How can a binder grip a helical surface where oily side chains lie among charged and polar ones? It has to cover the first kind without leaving the second short of partners. The target here is an HPt domain-containing protein from a Marinilabiliales bacterium, and the binder is a nanobody.

Target sequence: MKLINDQSFNESFSYFDKEIVVEIIDIFLNEYEERLSTIKKSIDELDFQNLKFHAHSLKGVVANFSAPKVQDIAKQLENKGTDSINENLHEDFQELDKLVRTMVDEISVLRENYV

Starting nanobody: EVQLVESGGGLVQPGGSLRLSCAASGFTLIYYVDAWFRQAPGKEREGVSGIDSDEGYTYYADSVKGRFTISSDNAKNTVYLQMNSLRPEDTAVYYCARSPFGFSVGSKRQKIDYWGKGTLVTVSS

Modelled complex:
Amino acid sequence: MKLINDQSFNESFSYFDKEIVVEIIDIFLNEYEERLSTIKKSIDELDFQNLKFHAHSLKGVVANFSAPKVQDIAKQLENKGTDSINENLHEDFQELDKLVRTMVDEISVLRENYV
Amino acid sequence: EVQLVESGGGLVQPGGSLRLSCAASGFTLIYYVDAWFRQAPGKEREGVSGIDSDEGYTYYADSVKGRFTISSDNAKNTVYLQMNSLRPEDTAVYYCARSPFGFSVGSKRQKIDYWGKGTLVTVSS
């Protein structure tokens, strides 16, 4: 399953030096597990304010990597946080976790175009 | 070329107001967070307020809540910090910064964050 649109990815980063693009990628590669853990903790605690905030943040970061399906599931969790909806939160998180990890694999390959 | 340019600093009496502006140019990011930081002499730089490029989520340090307001004008690619009820402890160089990551950022973001040169705010009688 191809999550990242390579053309859009390259356009988003077109004005950055390749070294800076690598740094942006590496920061996400180093922090995505903590981002996922924070969202899961918000769901486990039914902390809808933090769910909204952290899902929104992840959605924004993912937009820069041009992965619309990951954006969509993050937005769904953001919306449930906004509306305090306690339905299928763990199922949505499992989908988010799966898609983020797939995107991480794709980013790791794309990274090699910038080294 | 990416640039952030702050303006609006100056000397003001306690209880007064200032409005800082940060004009951004040359950015192609879809998502970013703009933030104001300040650094007083002999102190570490501290976060003051932030606003993201999507839906306008905002953050304020406890020391400025109710006195400072962050806002943005996307048409002008400019972020503002309205500072009211200023106190001598607000004296600092104020910097704007833009980051492609949100406020839950890991340790390596500092190399990729863009910073302005700063604008001095002095609050004194």

All structures and binding effects here come from computation, with none measured. Residues are numbered sequentially along each chain, not by an antibody scheme. Each step edits the binder and is compared with the incumbent, the best design so far, which stays unless displaced.

Q: What does Tyr31Trp do in CDR1?

A: It is predicted to stabilize the complex and becomes the incumbent. Like tyrosine, tryptophan lies against the target's Gly60 and Val61, with a backbone hydrogen bond to Asn64, but it also reaches Ser57. The broader ring probably covers more of the flat surface that glycine leaves on a helix.

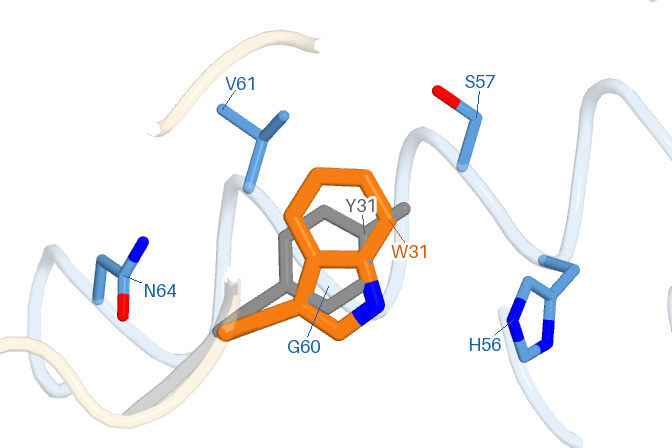
Tyr31Trp near the target's Ser57, Gly60, Val61 and Asn64, with the old side chain gray, the new one orange and target residues blue. These views use one predicted model apiece and draw its polar contacts as dashes; the text goes by what most predictions agree on, which may be fewer bonds.

Q: How does Tyr57Thr fare in CDR2?

A: It underperforms in silico. Tyrosine rests on the target's Lys52, Phe53 and His56 and hydrogen-bonds to the Phe53 backbone. Threonine only grazes His56, apparently too short to span that stretch.

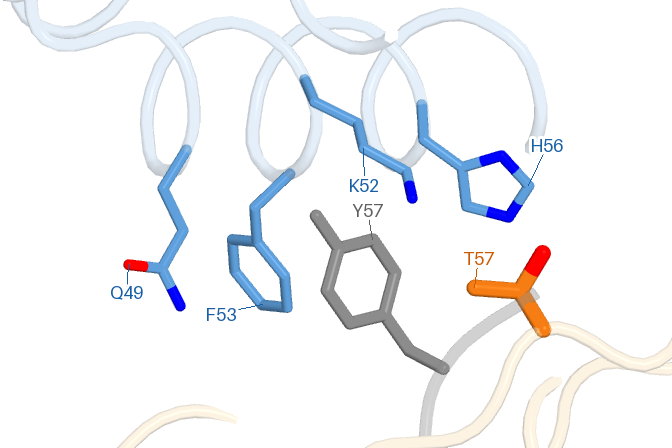
Tyr57Thr with the target's Lys52, Phe53 and His56.

Q: What about Thr28Glu in CDR1 with Asp54Arg in CDR2?

A: The pair is predicted to bind worse. Glutamate keeps threonine's contact with the target's Tyr15 but loses its hydrogen bond to the Ser12 backbone. Arginine gives up aspartate's hydrogen bond to target His56 and finds no lasting partner. Either loss could be responsible.

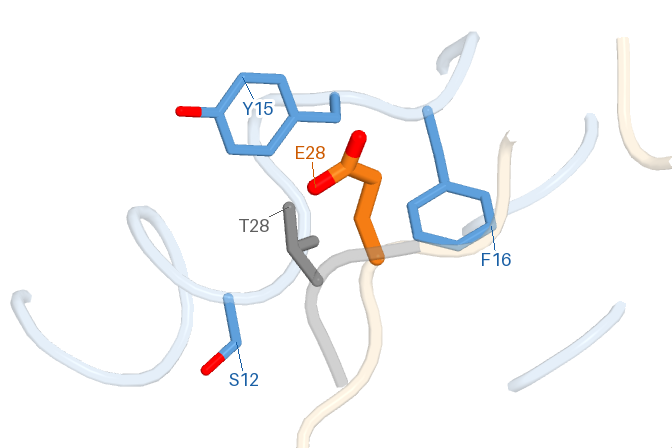
Thr28Glu with the target's Ser12, Tyr15 and Phe16.

Q: What follows from Pro100Phe in CDR3?

A: The edit is predicted to boost binding and joins Trp31 in the incumbent. Proline merely brushes the target's Val61 and Asn64, whereas phenylalanine meets its Phe16. The binder's Phe101 also gains contact with target Phe65, so the benefit may come from a more complete aromatic cluster.

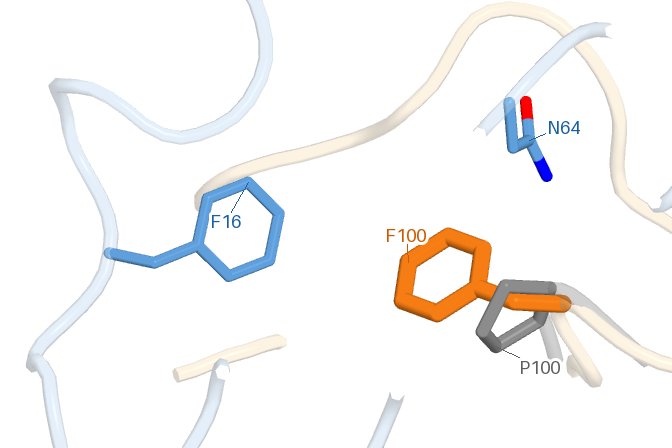
Pro100Phe with the target's Phe16 and Asn64.

Q: Do Ile30Leu in CDR1 and Tyr59Phe in CDR2 make a difference?

A: Predicted binding is about the same, and neither is kept. Binder residue 30 bonds to the target's Asn64 through its backbone, which leucine does equally well. Residue 59 loses touch with target Phe53, at no evident net cost.

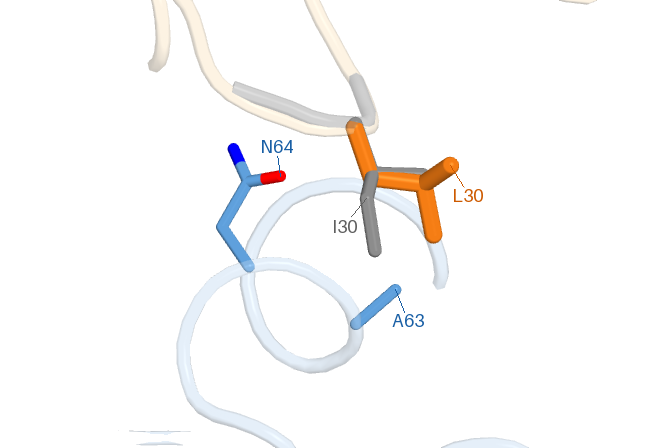
Ile30Leu with the target's Ala63 and Asn64.

Q: What happens with Trp31Phe?

A: It is predicted to destabilize the complex greatly. Phenylalanine retains the contacts with the target's Gly60, Val61 and Asn64 but, like the original tyrosine, misses Ser57. Of the rings tried, tryptophan seems best able to span this patch.

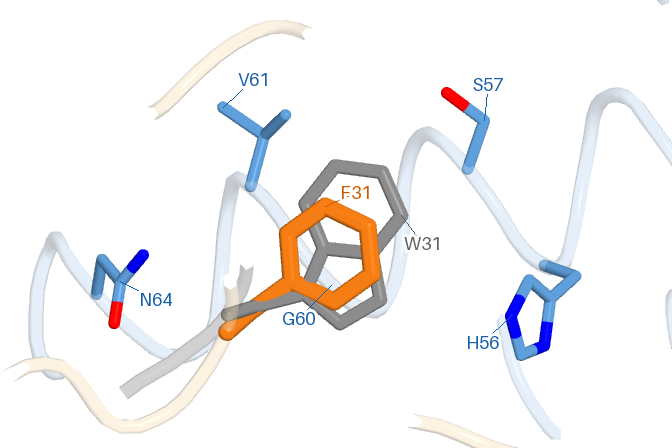
Trp31Phe with the target's Ser57, Gly60, Val61 and Asn64.

Q: Where does Leu29Gly in CDR1 lead?

A: The design is predicted to bind far worse. Leucine nestles against the target's Phe13, Phe16 and Asn64, and glycine holds none of them. The neighbouring binder Ile30 also loses its backbone bond to Asn64, suggesting that leucine helps seat the loop.

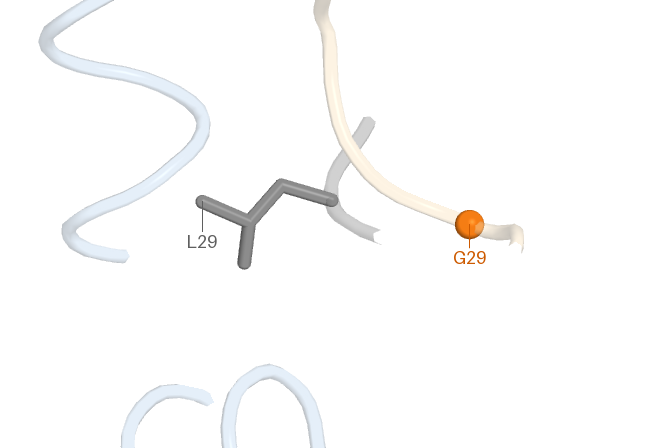
Leu29Gly, with the old binder laid onto the new pose and no target residue close enough to draw.

Q: How does Arg109Pro play out in CDR3?

A: It is predicted to diminish binding. Arginine lies along the target's Ile27 and Glu31 and forms a salt bridge with the latter. Proline, lacking both reach and charge, keeps none of this, which likely explains the decline.

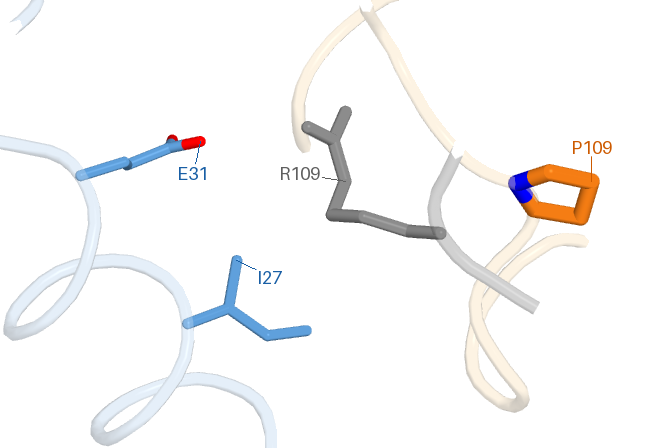
Arg109Pro with the target's Ile27 and Glu31.

Q: And Leu29Gln?

A: It underperforms badly in silico. Glutamine still touches the target's Phe16 and Asn64 but, like glycine, loses Phe13. Bulk alone seems insufficient, since a polar amide is a poor substitute for leucine between aromatic rings.

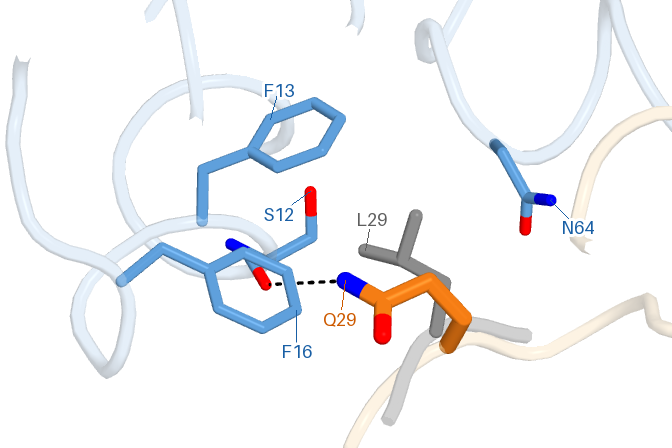
Leu29Gln with the target's Phe13, Phe16 and Asn64.

Q: What comes of Asp52His with Asp54His in CDR2?

A: Together they are predicted to destabilize the complex severely. Binder residue 52 keeps its contact and hydrogen bond with the target's His56, but residue 54 loses His56 and a salt bridge to target Lys59. Removing negative charge near that lysine may hurt, though the edits cannot be separated.

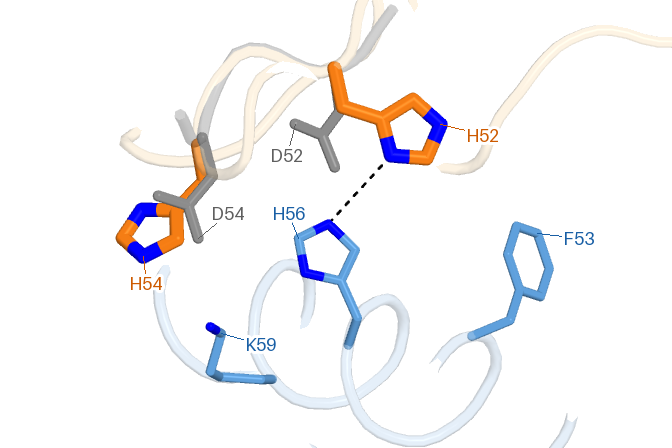
Asp52His and Asp54His with the target's Phe53, His56 and Lys59.

Q: What is the effect of Phe101Tyr in CDR3?

A: It is predicted to bind worse. Phenylalanine sits among the target's Ile24, Ile27, Phe28, Val61 and Phe65, with a backbone hydrogen bond to Arg35. Tyrosine adds hydrogen bonds to Ile24 and Ser57 but loses Phe65. The new bonds apparently do not repay a poorer fit in this oily pocket.

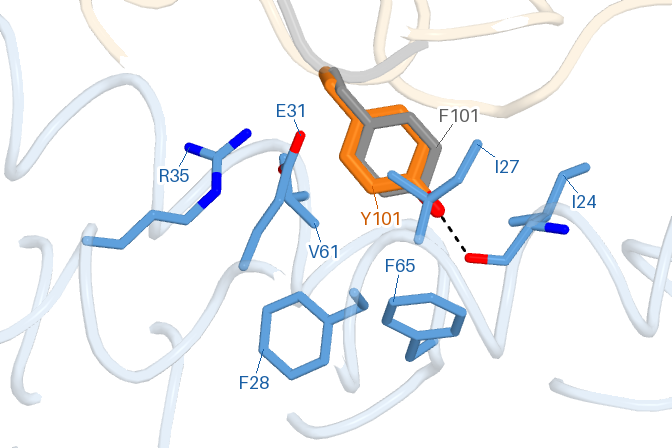
Phe101Tyr with the target's Ile24, Ile27, Phe28, Val61 and Phe65.

Q: How do Phe27Leu in CDR1 and Ser104Tyr in CDR3 perform together?

A: They outperform the incumbent in silico, and both are carried forward. Leucine keeps phenylalanine's contact with the target's Phe16 and adds Tyr15. Where serine had no consistent partner, tyrosine lies against the target's Thr38 and His54 and hydrogen-bonds to Thr38. Both broaden the interface, so neither can take sole credit.

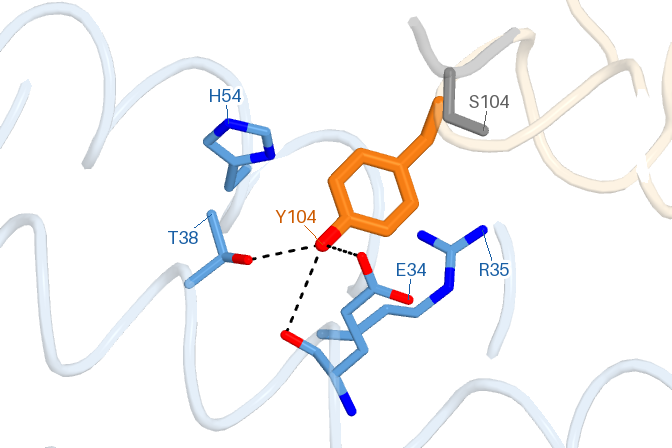
Ser104Tyr with the target's Glu34, Arg35, Thr38 and His54.

Q: What does Phe101Trp do?

A: It is predicted to diminish binding sharply. The ring keeps the target's Ile24 and Ile27 but loses Phe28, Val61 and Phe65, and the binder's Arg109 loses its salt bridge. Tryptophan is probably too bulky to settle into the pocket.

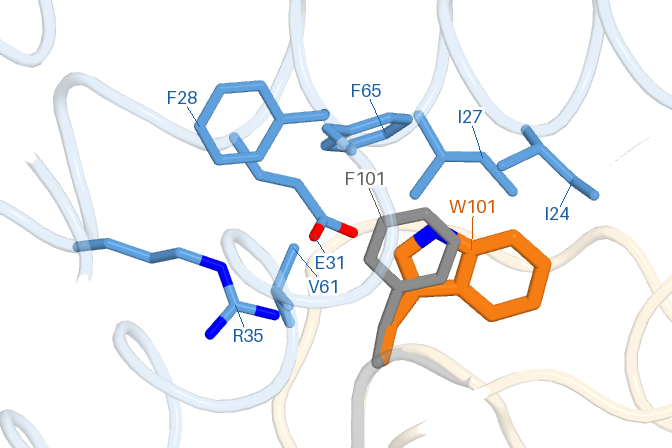
Phe101Trp with the target's Ile24, Ile27, Phe28, Val61 and Phe65.

Q: How about Ile112Tyr in CDR3?

A: It underperforms in silico. Isoleucine fits against the target's Glu23, Ile24 and Ile27, while tyrosine makes no persistent contact, and the salt bridge from binder Arg109 disappears too. A compact aliphatic group seems to suit this helix face better.

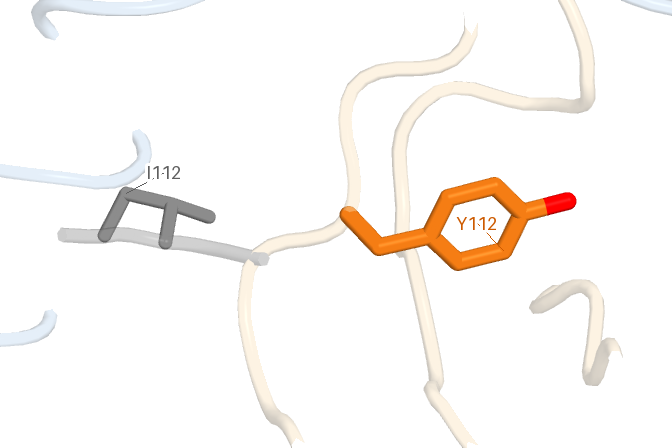
Ile112Tyr, with the old binder laid onto the new pose and no target residue near enough to show.

Q: What if Asp52Ser accompanies Phe101Trp?

A: The combination is predicted to bind much worse. Serine keeps the hydrogen bond to the target's His56 but no longer rests against it. Tryptophan reaches target Val61 this time, yet still misses Phe28 and Phe65. Since Phe101Trp alone carries a large penalty, serine's own effect is unclear.

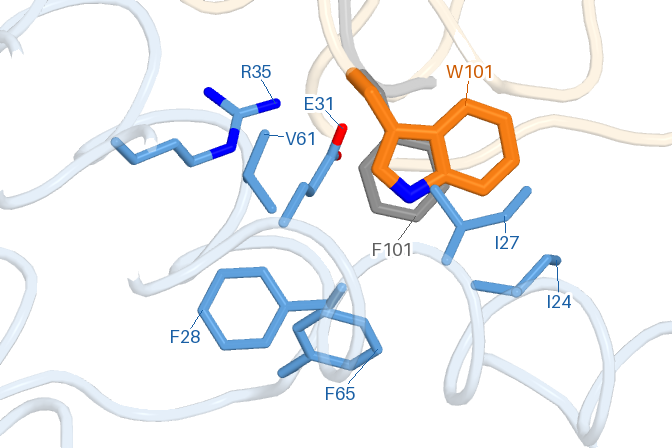
Phe101Trp with the target's Ile24, Phe28, Val61 and Phe65.

Q: What results from Arg109Lys with Ile112Asn?

A: The pair is predicted to destabilize the complex. Lysine preserves the charge but not arginine's hold on the target's Ile27 and Glu31. Asparagine touches target Ile27 but lets go of Glu23 and Ile24. Either could weaken CDR3's grip on this helix.

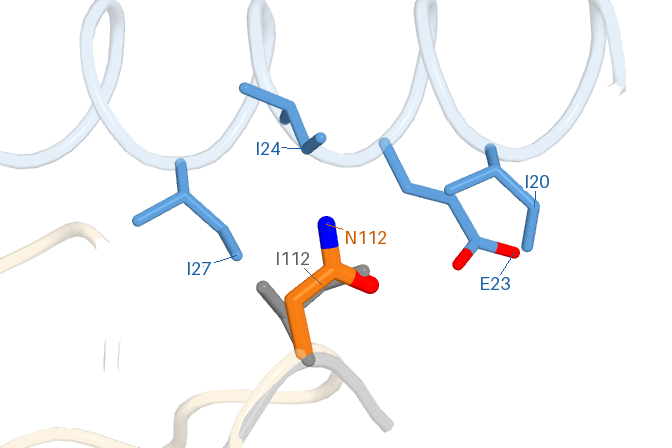
Ile112Asn with the target's Glu23, Ile24 and Ile27.

Q: How does Ile30Leu fare alongside Phe101Ala?

A: This design underperforms by a wide margin in silico. Leucine again preserves the backbone bond to the target's Asn64. Alanine keeps only target Ile27 and the backbone bond to Arg35. The vacated pocket is the likelier cause, as Ile30Leu was part of a neutral pair earlier.

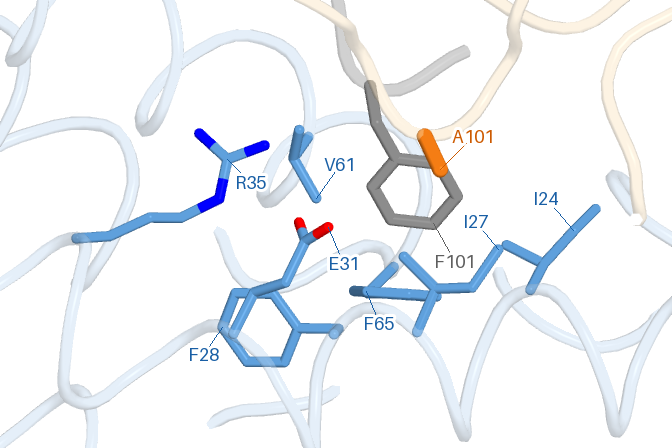
Phe101Ala with the target's Ile24, Ile27, Phe28, Val61 and Phe65.

Q: What happens with Asp54Leu and Phe101His?

A: They are predicted to diminish binding greatly. Binder residue 54 has no stable contact before or after. Histidine loses the target's Phe28, Val61 and Phe65, and binder Arg109 loses its salt bridge. A smaller, polar ring plausibly fills the pocket poorly, though leucine may contribute.

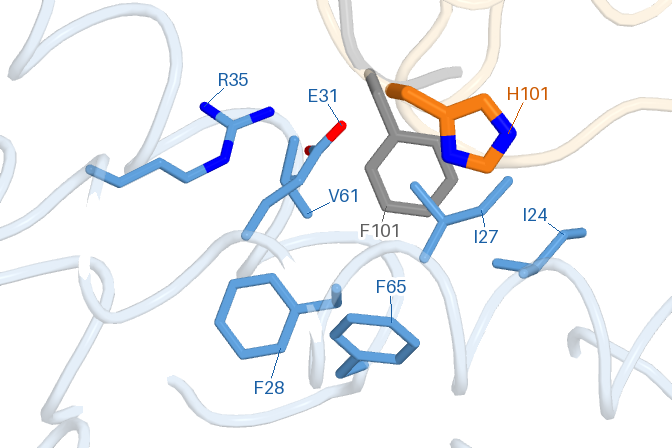
Phe101His with the target's Ile24, Ile27, Phe28, Val61 and Phe65.

The best design overall carries Phe27Leu, Tyr31Trp, Pro100Phe and Ser104Tyr. It is predicted to bind far better than the starting nanobody, with a confidently modelled interface.

Final nanobody: EVQLVESGGGLVQPGGSLRLSCAASGLTLIWYVDAWFRQAPGKEREGVSGIDSDEGYTYYADSVKGRFTISSDNAKNTVYLQMNSLRPEDTAVYYCARSFFGFYVGSKRQKIDYWGKGTLVTVSS

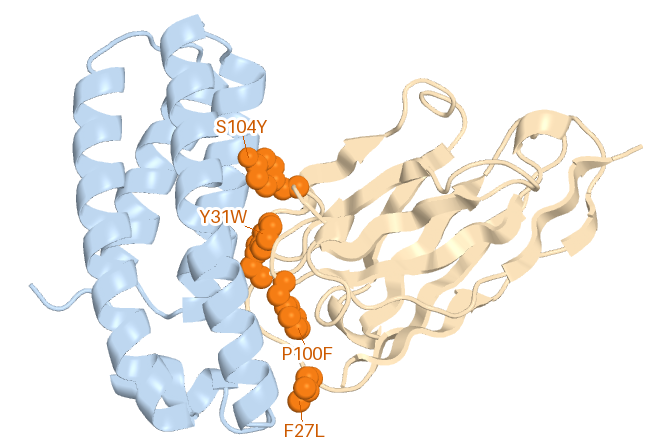
The whole final complex, with the target pale blue, the binder pale orange and side chains that differ from the start as orange spheres.

For this target, the predictions favor a closely fitted hydrophobic core. Binder position 101 needs phenylalanine for the pocket formed by the target's Ile24, Ile27, Phe28, Val61 and Phe65. Tryptophan suits binder position 31, over target Ser57, Gly60 and Val61. The binder's Leu29 and Phe100 cover target Phe16, with Leu29 also reaching Phe13, and its Ile112 fits the helix at target Ile24 and Ile27.

Around that core, the predictions favor binder Arg109 against target Glu31, and binder Tyr57 and probably Asp52 at target His56. The binder's Leu27 and Tyr104 are supported as a pair. They argue against resizing or adding polarity to the ring at binder position 101, smaller rings at 31, glycine or a polar group at 29, shorter side chains at 57 or 109, and a bulky aromatic at 112.